# Antibody designs against a Zophobas morio fatty acyl-CoA reductase

The target was a fatty acyl-CoA reductase from the beetle Zophobas morio, possibly just one domain of it.

Target sequence: MSNNSQIVNFFKNQTIFLTGGTGLIGKLLVEKLLRTSFDVKKIYILVRAKHGKNCQQRFDHFFNNSCFEKINQENKSKVSFISGDCRKPDLGLKSEDVDILKTETTCIIHAAANVNFR

Starting antibody Fv: VH: QVQLVQSGAEVRKPGASVTVSCKTSGYTFTNGGVVWVRQAPGQGLEWMGVIFPKAGRTYFAQKFKGRVTLTRDTSTSTVFMELSSLRSDDTAIYYCARKYPVNNPGVSYTVFDFWGQGTLVTVSS VL: DIVMTQSPLSLPVTPGEAASISCRSSQSVQDSLGNNKLDWYLQKPGQSPQLLIYLASNRYTGVPHRFSGSGSGTEFTLKISRVEAEDVGVYYCMQNYDPRTFGQGTKVEIK

The two are predicted to dock like this:
Amino acid sequence: MSNNSQIVNFFKNQTIFLTGGTGLIGKLLVEKLLRTSFDVKKIYILVRAKHGKNCQQRFDHFFNNSCFEKINQENKSKVSFISGDCRKPDLGLKSEDVDILKTETTCIIHAAANVNFR
Amino acid sequence: QVQLVQSGAEVRKPGASVTVSCKTSGYTFTNGGVVWVRQAPGQGLEWMGVIFPKAGRTYFAQKFKGRVTLTRDTSTSTVFMELSSLRSDDTAIYYCARKYPVNNPGVSYTVFDFWGQGTLVTVSS
Amino acid sequence: DIVMTQSPLSLPVTPGEAASISCRSSQSVQDSLGNNKLDWYLQKPGQSPQLLIYLASNRYTGVPHRFSGSGSGTEFTLKISRVEAEDVGVYYCMQNYDPRTFGQGTKVEIK
Repeated sequence: MSNNSQIVNFFKNQTIFLTGGTGLIGKLLVEKLLRTSFDVKKIYILVRAKHGKNCQQRFDHFFNNSCFEKINQENKSKVSFISGDCRKPDLGLKSEDVDILKTETTCIIHAAANVNFR
Repeated sequence: QVQLVQSGAEVRKPGASVTVSCKTSGYTFTNGGVVWVRQAPGQGLEWMGVIFPKAGRTYFAQKFKGRVTLTRDTSTSTVFMELSSLRSDDTAIYYCARKYPVNNPGVSYTVFDFWGQGTLVTVSS
Repeated sequence: DIVMTQSPLSLPVTPGEAASISCRSSQSVQDSLGNNKLDWYLQKPGQSPQLLIYLASNRYTGVPHRFSGSGSGTEFTLKISRVEAEDVGVYYCMQNYDPRTFGQGTKVEIK
């Protein structure tokens, strides 16, 4: 695998927790991280609850975007969702779930700051 | 290849404390949790609590708060469960198990996938 | 606490026949992403528990395809399509939603 970029090397084998991952900037970031050259281990994406959708439906909907057209299925499978709310101090997660996330996560990225106001 | 090996059987009198060890191997000790589950003779399974070895954080079933202490030694990949103020109804087999994430697409979930062999603790007067 | 109720508590079966075990929770164990946080364990005689099914319907690695799980919310079923002698033991459902509680167990034995 190529190690020509310090950015690529930094993300290798990282488990990443991402807020704002379903927004425009977040999806582009996820696409870049899921390229085989980055070789990330796992990406956890914080999402808000949606009525009538299970994890598989949310997974399929998330990747139903042309920006992911070059990402293979093996790399897409590195994405997992966590239901929460980035405006809450604990992200709306139970304490044990926060500890599980802290145990696995080696990098935290907050993309939610790219939000237009209402 | 993942293995959890527990310390041997213990006999105690009421009011005493007991410590059961759980040595893990075959995986990175800090990448998951270790849960404790007990089973009284002829009875079902009862979840007691969990320790996350990375930070040493612990969570307990309400029934056991104040009586159970979970600690770990990362240099030996070992978890310790101490149960204090023992009563005769604490007689049980005590199991440790690994709490570890599944690999399903889109899913964030952990399971108890590997279990220790169990440790009989007998509390008798 | 979420109470998990299994039925039947004792299930004598003829080898080669199907078996079905019910598990009911006192409140929903489905999270906001639709995950049914319900797992099934088998404890064979003299052994530690072993994981069979997680998230209601997913077989754990190495578990024979004769085992299947179904259900959602508060009602769940474990089915064994053709019971074999090695399937005897006590089956437990466990909710992994808040925080963890086991059902009472269902003892499956050959009659």

The site spanned the target's strands around Tyr44 and Val79 to Ser83, and its helices at Cys55 to Phe59 and Ser95 to Glu104. Numbering is sequential along each chain. Every structure and effect on binding here was computed, not measured. Each design was made from, and compared with, the best so far, called the reference.

## 1. Heavy-chain T30Q and light-chain S32H

Heavy-chain Thr30 grazed the target's Thr103, and light-chain Ser32 hydrogen-bonded to its Ser83. Introducing T30Q and S32H brought a predicted decline in binding. Neither new residue could be placed reliably. Histidine may have been too bulky for serine's role, but the swaps were never separated.

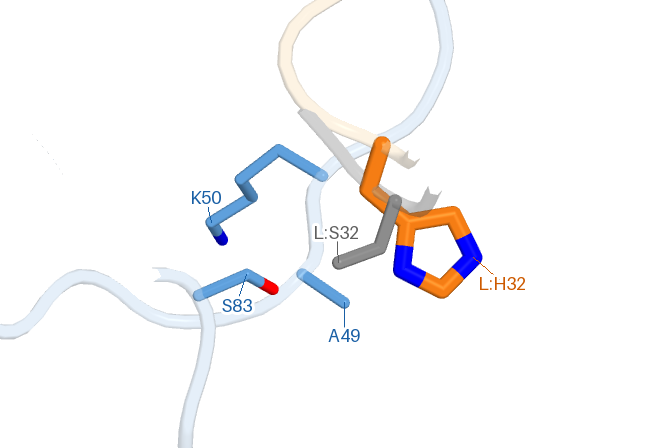
Light-chain S32H near the target's Ala49, Lys50 and Ser83, with the old side chain gray, the new one orange and target residues blue. These views use one predicted model apiece and draw its polar contacts as dashes; the text counts only contacts that most of the models share.

## 2. Light-chain R100Q

Light-chain Arg100 formed a salt bridge with the target's Glu96. Introducing R100Q sharply lowered predicted affinity. The model left glutamine's position uncertain, but a neutral amide cannot form a salt bridge, so the charge probably mattered.

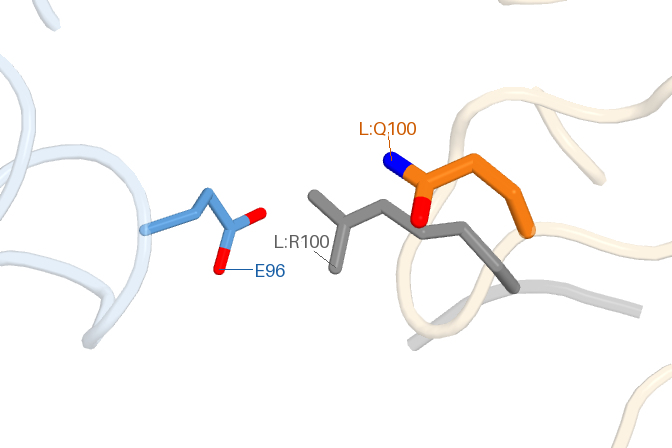
Light-chain R100Q near the target's Glu96.

## 3. Heavy-chain V34I

Heavy-chain Val34 had no lasting contact with the target. Compared with the reference, V34I produced tighter predicted binding and was kept. Isoleucine made no steady contact either, but heavy-chain Gly32 gained a backbone hydrogen bond to the target's Thr103, and heavy-chain Thr110 met its Ile100. The added bulk may have repositioned nearby loops.

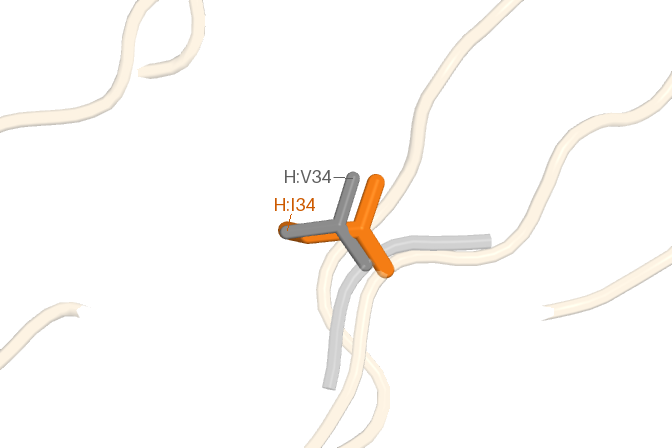
Heavy-chain V34I, with no target residue close enough to draw.

## 4. Heavy-chain A55I

Heavy-chain Ala55 made no consistent target contact. A55I made predicted binding stronger and joined the reference. Isoleucine rested against the target's Asp99, probably covering helix surface that alanine could not reach. Heavy-chain Tyr59 gained a hydrogen bond to the target's Glu96 backbone, while the contacts added in design 3 disappeared.

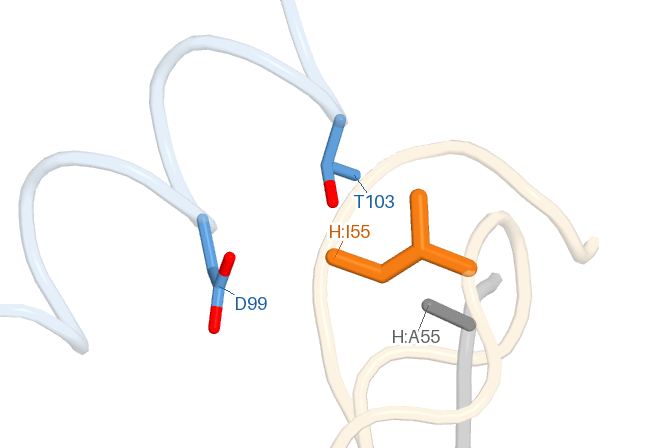
Heavy-chain A55I near the target's Asp99 and Thr103.

## 5. Heavy-chain R57Y and Y59R

Heavy-chain Arg57 paired with the target's Asp99 but lay near its like-charged Lys102. Heavy-chain Tyr59 packed and hydrogen-bonded along the target's Ser95, Glu96 and Asp99. After R57Y and Y59R, predicted binding deteriorated.

Tyr57 hydrogen-bonded to Asp99 and touched Lys102, while Arg59 formed salt bridges with Glu96 and Asp99. However, heavy-chain Phe52 moved from the target's Glu96 and Ile100 to Thr103, and heavy-chain Lys54 lost its bond to the Lys102 backbone. The new bridges apparently did not compensate.

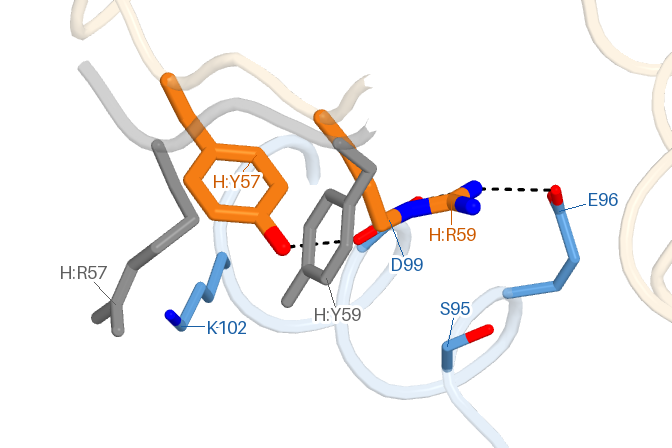
Heavy-chain R57Y and Y59R near the target's Ser95, Glu96, Asp99 and Lys102.

## 6. Heavy-chain N31S and light-chain Q30E

Heavy-chain Asn31 brushed the target's Thr103, and light-chain Gln30 had no stable contact. Introducing N31S and Q30E gave a predicted improvement in binding, and both were carried forward. Ser31 still only brushed Thr103 and Glu30 found no steady partner, so the contacts did not explain the gain.

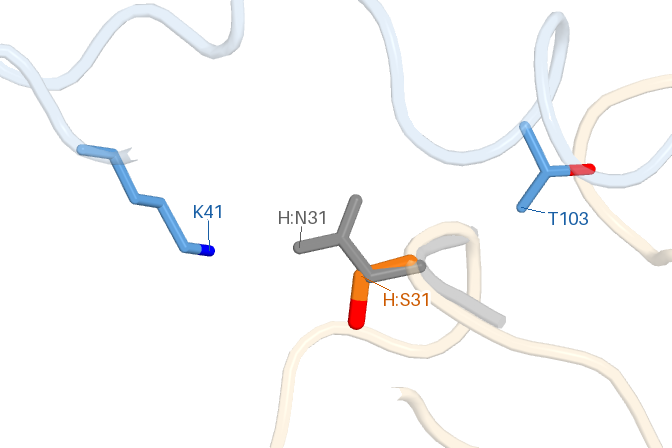
Heavy-chain N31S near the target's Lys41 and Thr103.

## 7. Heavy-chain S31N and S108F

Heavy-chain Ser31 skimmed the target's Thr103, and heavy-chain Ser108 lay against its Tyr44. Introducing S31N and S108F greatly lowered predicted affinity.

Asn31 remained peripheral, while Phe108 reached the target's Tyr44, Ile82, Asp97, Ile100 and Leu101. Meanwhile, light-chain Leu33 lost its backbone bond to the target's Cys55 and its packing on Phe81. The ring may have shifted the binder, although the accompanying reversion could have contributed.

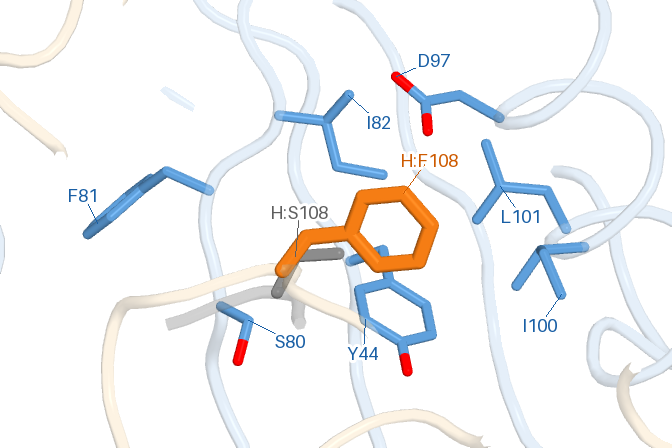
Heavy-chain S108F near the target's Tyr44, Ile82, Asp97, Ile100 and Leu101.

## 8. Heavy-chain K54Y

Heavy-chain Lys54 hydrogen-bonded to the target's backbone at Lys102 and Thr105 and packed against Thr103. Relative to the reference, K54Y produced looser predicted binding. Tyrosine touched Lys102 and Thr103 without those bonds. Lysine's flexible, positive tip probably suited the exposed carbonyls at the helix end better.

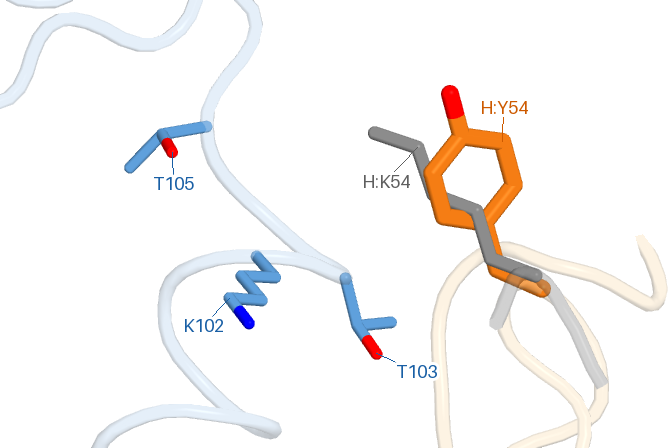
Heavy-chain K54Y near the target's Lys102, Thr103 and Thr105.

## 9. Heavy-chain V107A

Heavy-chain Val107 hydrogen-bonded through its backbone to the target's Ser80. V107A left predicted binding about the same and was not adopted. Alanine preserved that bond, and heavy-chain Asn103 gained one to the target's Lys42. The backbone seemed to matter more here than the side chain.

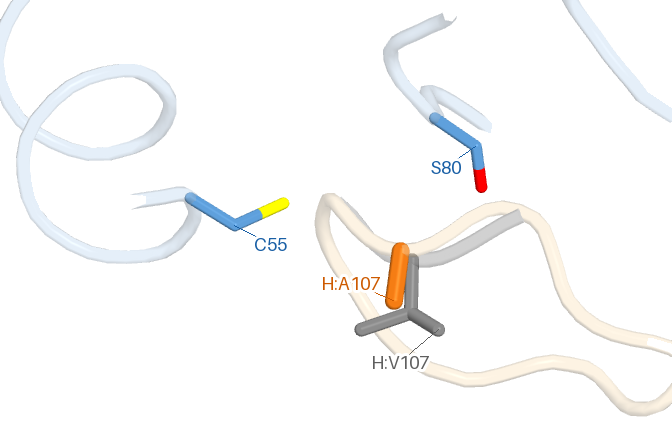
Heavy-chain V107A near the target's Cys55 and Ser80.

## 10. Light-chain L33D

Light-chain Leu33 nestled among the target's Cys55, Arg58, Phe81, Ile82 and Ser83, with a backbone hydrogen bond to Cys55. After L33D, predicted binding deteriorated badly. Aspartate formed a salt bridge with Arg58 and a hydrogen bond with Ser83, but the packing and backbone bond vanished, as did light-chain Ser32's bond to Ser83. Polar contacts were apparently a poor substitute for hydrophobic burial.

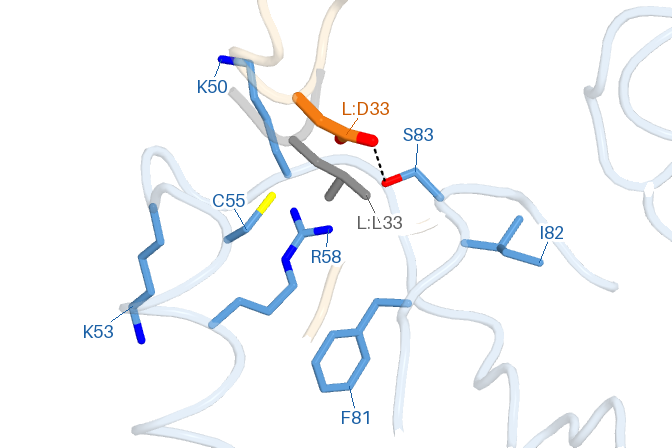
Light-chain L33D near the target's Cys55, Arg58, Phe81, Ile82 and Ser83.

## 11. Light-chain L33K and D98Y

Light-chain Leu33 occupied that same pocket, and light-chain Asp98 grazed the target's Lys94. Introducing L33K and D98Y brought a steep predicted decline in binding.

Lys33 only skimmed the target's Asn54, Phe81 and Ser83, and Tyr98 its Glu96. Hydrogen bonds from heavy-chain Gly106 to Phe81 and light-chain Ser32 to Ser83 were lost. Together with design 10, this suggested that the pocket disfavored either charge, though D98Y may have shared the cost.

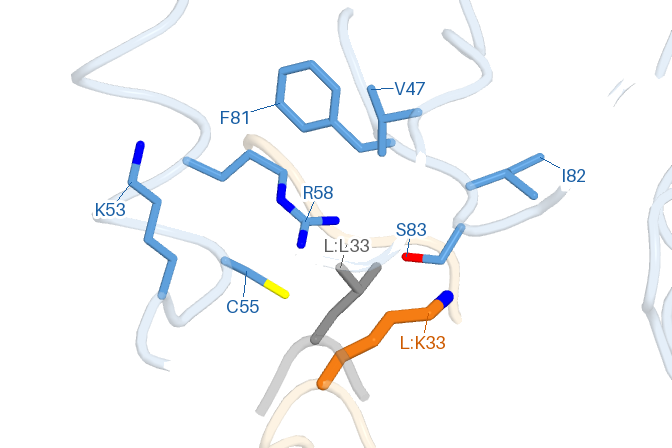
Light-chain L33K near the target's Cys55, Arg58, Phe81 and Ser83.

## 12. Heavy-chain R57Y

Heavy-chain Arg57 packed against the target's Asp99 and formed a salt bridge with it. Introducing R57Y alone lowered predicted affinity substantially. Tyrosine settled on the target's Lys102, and heavy-chain Phe52 and Lys54 lost the same contacts as in design 5, although heavy-chain Lys99 gained bridges to the target's Glu96 and Asp99. Arg57 probably held its loop in register along the helix.

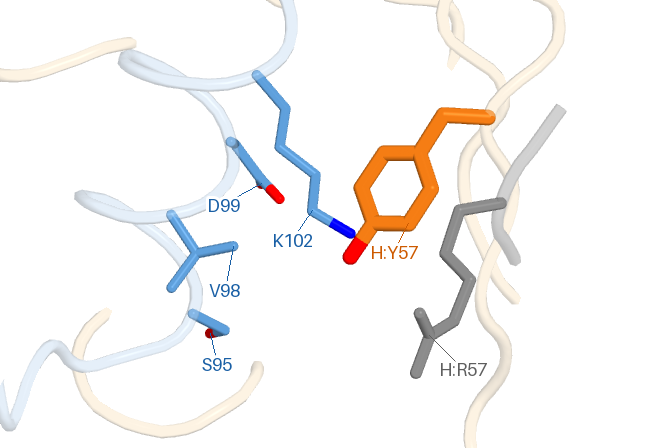
Heavy-chain R57Y near the target's Ser95, Val98, Asp99 and Lys102.

## 13. Heavy-chain G32I

Heavy-chain Gly32 made only glancing contact with the target's Thr103. Against the reference, G32I produced looser predicted binding. Isoleucine's contact was equally marginal, leaving the loss unexplained, though a branched side chain could have strained the loop.

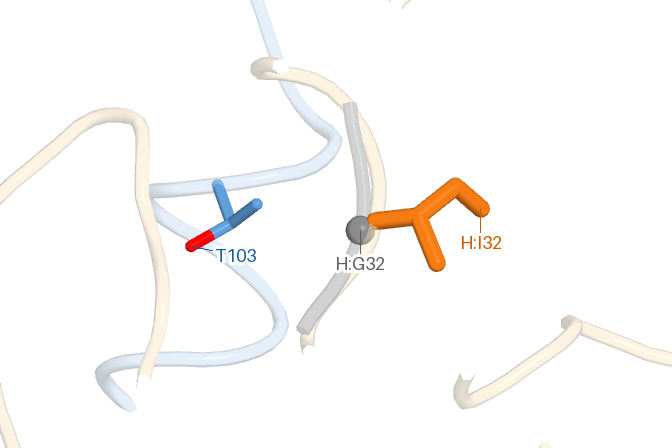
Heavy-chain G32I near the target's Thr103.

## 14. Heavy-chain Y59R

Heavy-chain Tyr59 packed against and hydrogen-bonded to the target's Ser95, Glu96 and Asp99. Y59R alone made predicted binding essentially no different and was not kept. Arginine retained the Ser95 bonds, packed along Ser95 and Glu96, and bridged to Asp99, apparently an even trade. This pointed to R57Y as the likelier liability in design 5.

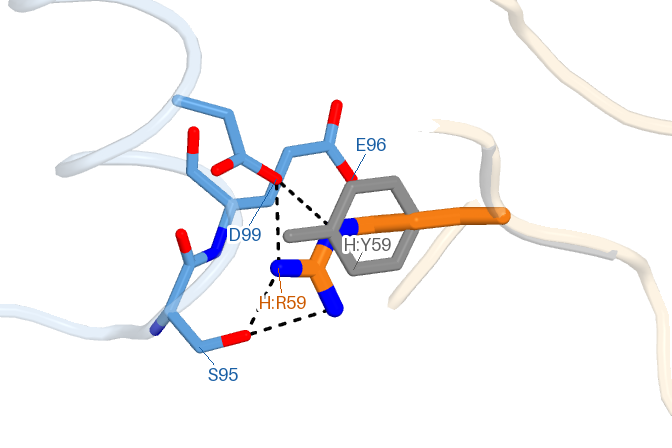
Heavy-chain Y59R near the target's Ser95, Glu96 and Asp99.

## 15. Heavy-chain G106F

Heavy-chain Gly106 made backbone hydrogen bonds with the target's strand at Val79 and Phe81. After G106F, predicted binding deteriorated. Phenylalanine packed against the target's Gln56 and Phe59, but the strand pairing went, along with heavy-chain Val107's bond to the target's Ser80. The ring probably pushed the loop off the strand edge.

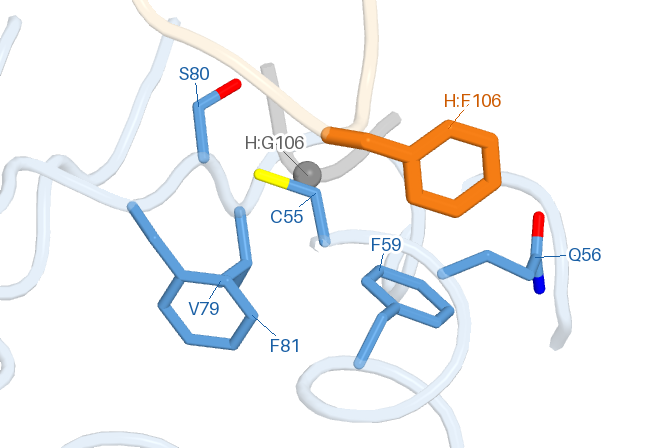
Heavy-chain G106F near the target's Gln56, Phe59, Val79 and Phe81.

## 16. Heavy-chain G106P and light-chain Y97L

Heavy-chain Gly106 paired with that same strand, and light-chain Tyr97 hydrogen-bonded through its backbone to the target's Lys94. Introducing G106P and Y97L gave a predicted improvement in binding, and both entered the reference.

Proline packed against the target's Cys55, Gln56 and Phe59 while keeping the Phe81 backbone bond, and heavy-chain Val107 also reached Cys55. Leu97 merely brushed Lys94, and light-chain Leu33 lost some packing. The compact ring may have added contact without dislodging the loop, but neither swap was tested alone.

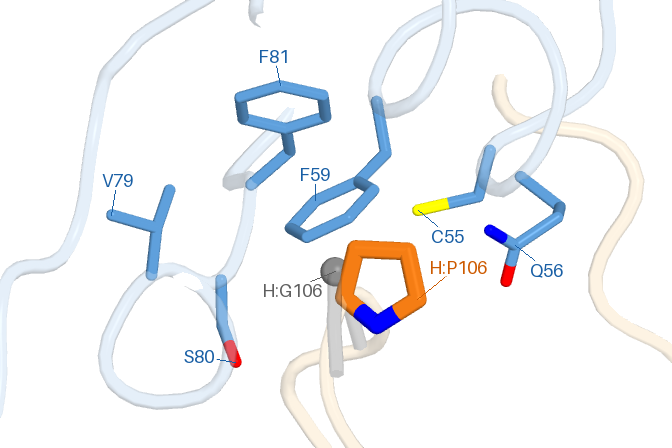
Heavy-chain G106P near the target's Cys55, Gln56, Phe59 and Phe81.

## 17. Heavy-chain P106L and S108W

Heavy-chain Pro106 held the contacts just described, and heavy-chain Ser108 touched the target's Tyr44. Introducing P106L and S108W lowered predicted affinity by a wide margin.

Leucine kept proline's packing but lost the Phe81 bond. Tryptophan spread across the target's Tyr44, Ile82, Asp97, Ile100 and Leu101 and hydrogen-bonded to Glu104, while heavy-chain Lys54 and Ile55 lost helix contacts. Bulk at either position may have displaced the binder.

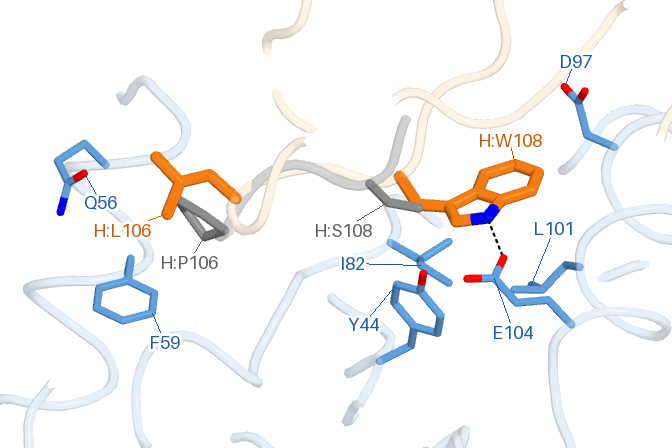
Heavy-chain P106L and S108W near the target's Tyr44, Gln56, Phe59, Ile82 and Glu104.

## The final design and what the target favored

Design 16 was the best overall, with a confidently modelled interface and far better predicted binding than the start. It carried heavy-chain N31S, V34I, A55I and G106P, and light-chain Q30E and Y97L.

Final sequence: VH: QVQLVQSGAEVRKPGASVTVSCKTSGYTFTSGGIVWVRQAPGQGLEWMGVIFPKIGRTYFAQKFKGRVTLTRDTSTSTVFMELSSLRSDDTAIYYCARKYPVNNPPVSYTVFDFWGQGTLVTVSS VL: DIVMTQSPLSLPVTPGEAASISCRSSQSVEDSLGNNKLDWYLQKPGQSPQLLIYLASNRYTGVPHRFSGSGSGTEFTLKISRVEAEDVGVYYCMQNLDPRTFGQGTKVEIK

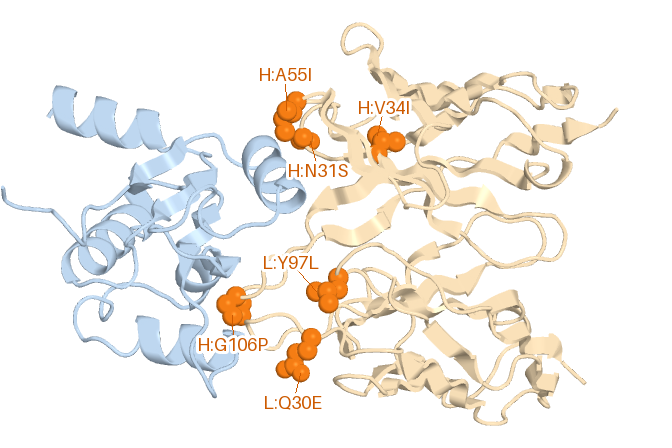
The final complex, with the target pale blue, the binder pale orange and side chains that differ from the start as orange spheres.

Along the target's acidic helix, the predictions favored arginine at light-chain 100 for Glu96 and at heavy-chain 57 for Asp99, with lysine at heavy-chain 54 for the helix end. Heavy-chain Phe52, never varied, supplied packing, and isoleucine was preferred over alanine at heavy-chain 55 and, indirectly, over valine at heavy-chain 34. Heavy-chain 59 accepted tyrosine or arginine.

Around the target's Cys55 and Phe81, they favored hydrophobic leucine at light-chain 33, beside a small hydrogen-bonding serine at 32. Heavy-chain 106 suited glycine or proline, which preserved backbone pairing with Phe81, and heavy-chain 107 accepted valine or alanine.

They argued against charge at light-chain 33, removing the positive charges facing the helix, and bulk at heavy-chain 32 or 106. Large aromatics at heavy-chain 108 also looked unfavorable, though tested only alongside other swaps. Extra contacts generally failed to pay when they displaced existing packing or backbone hydrogen bonds.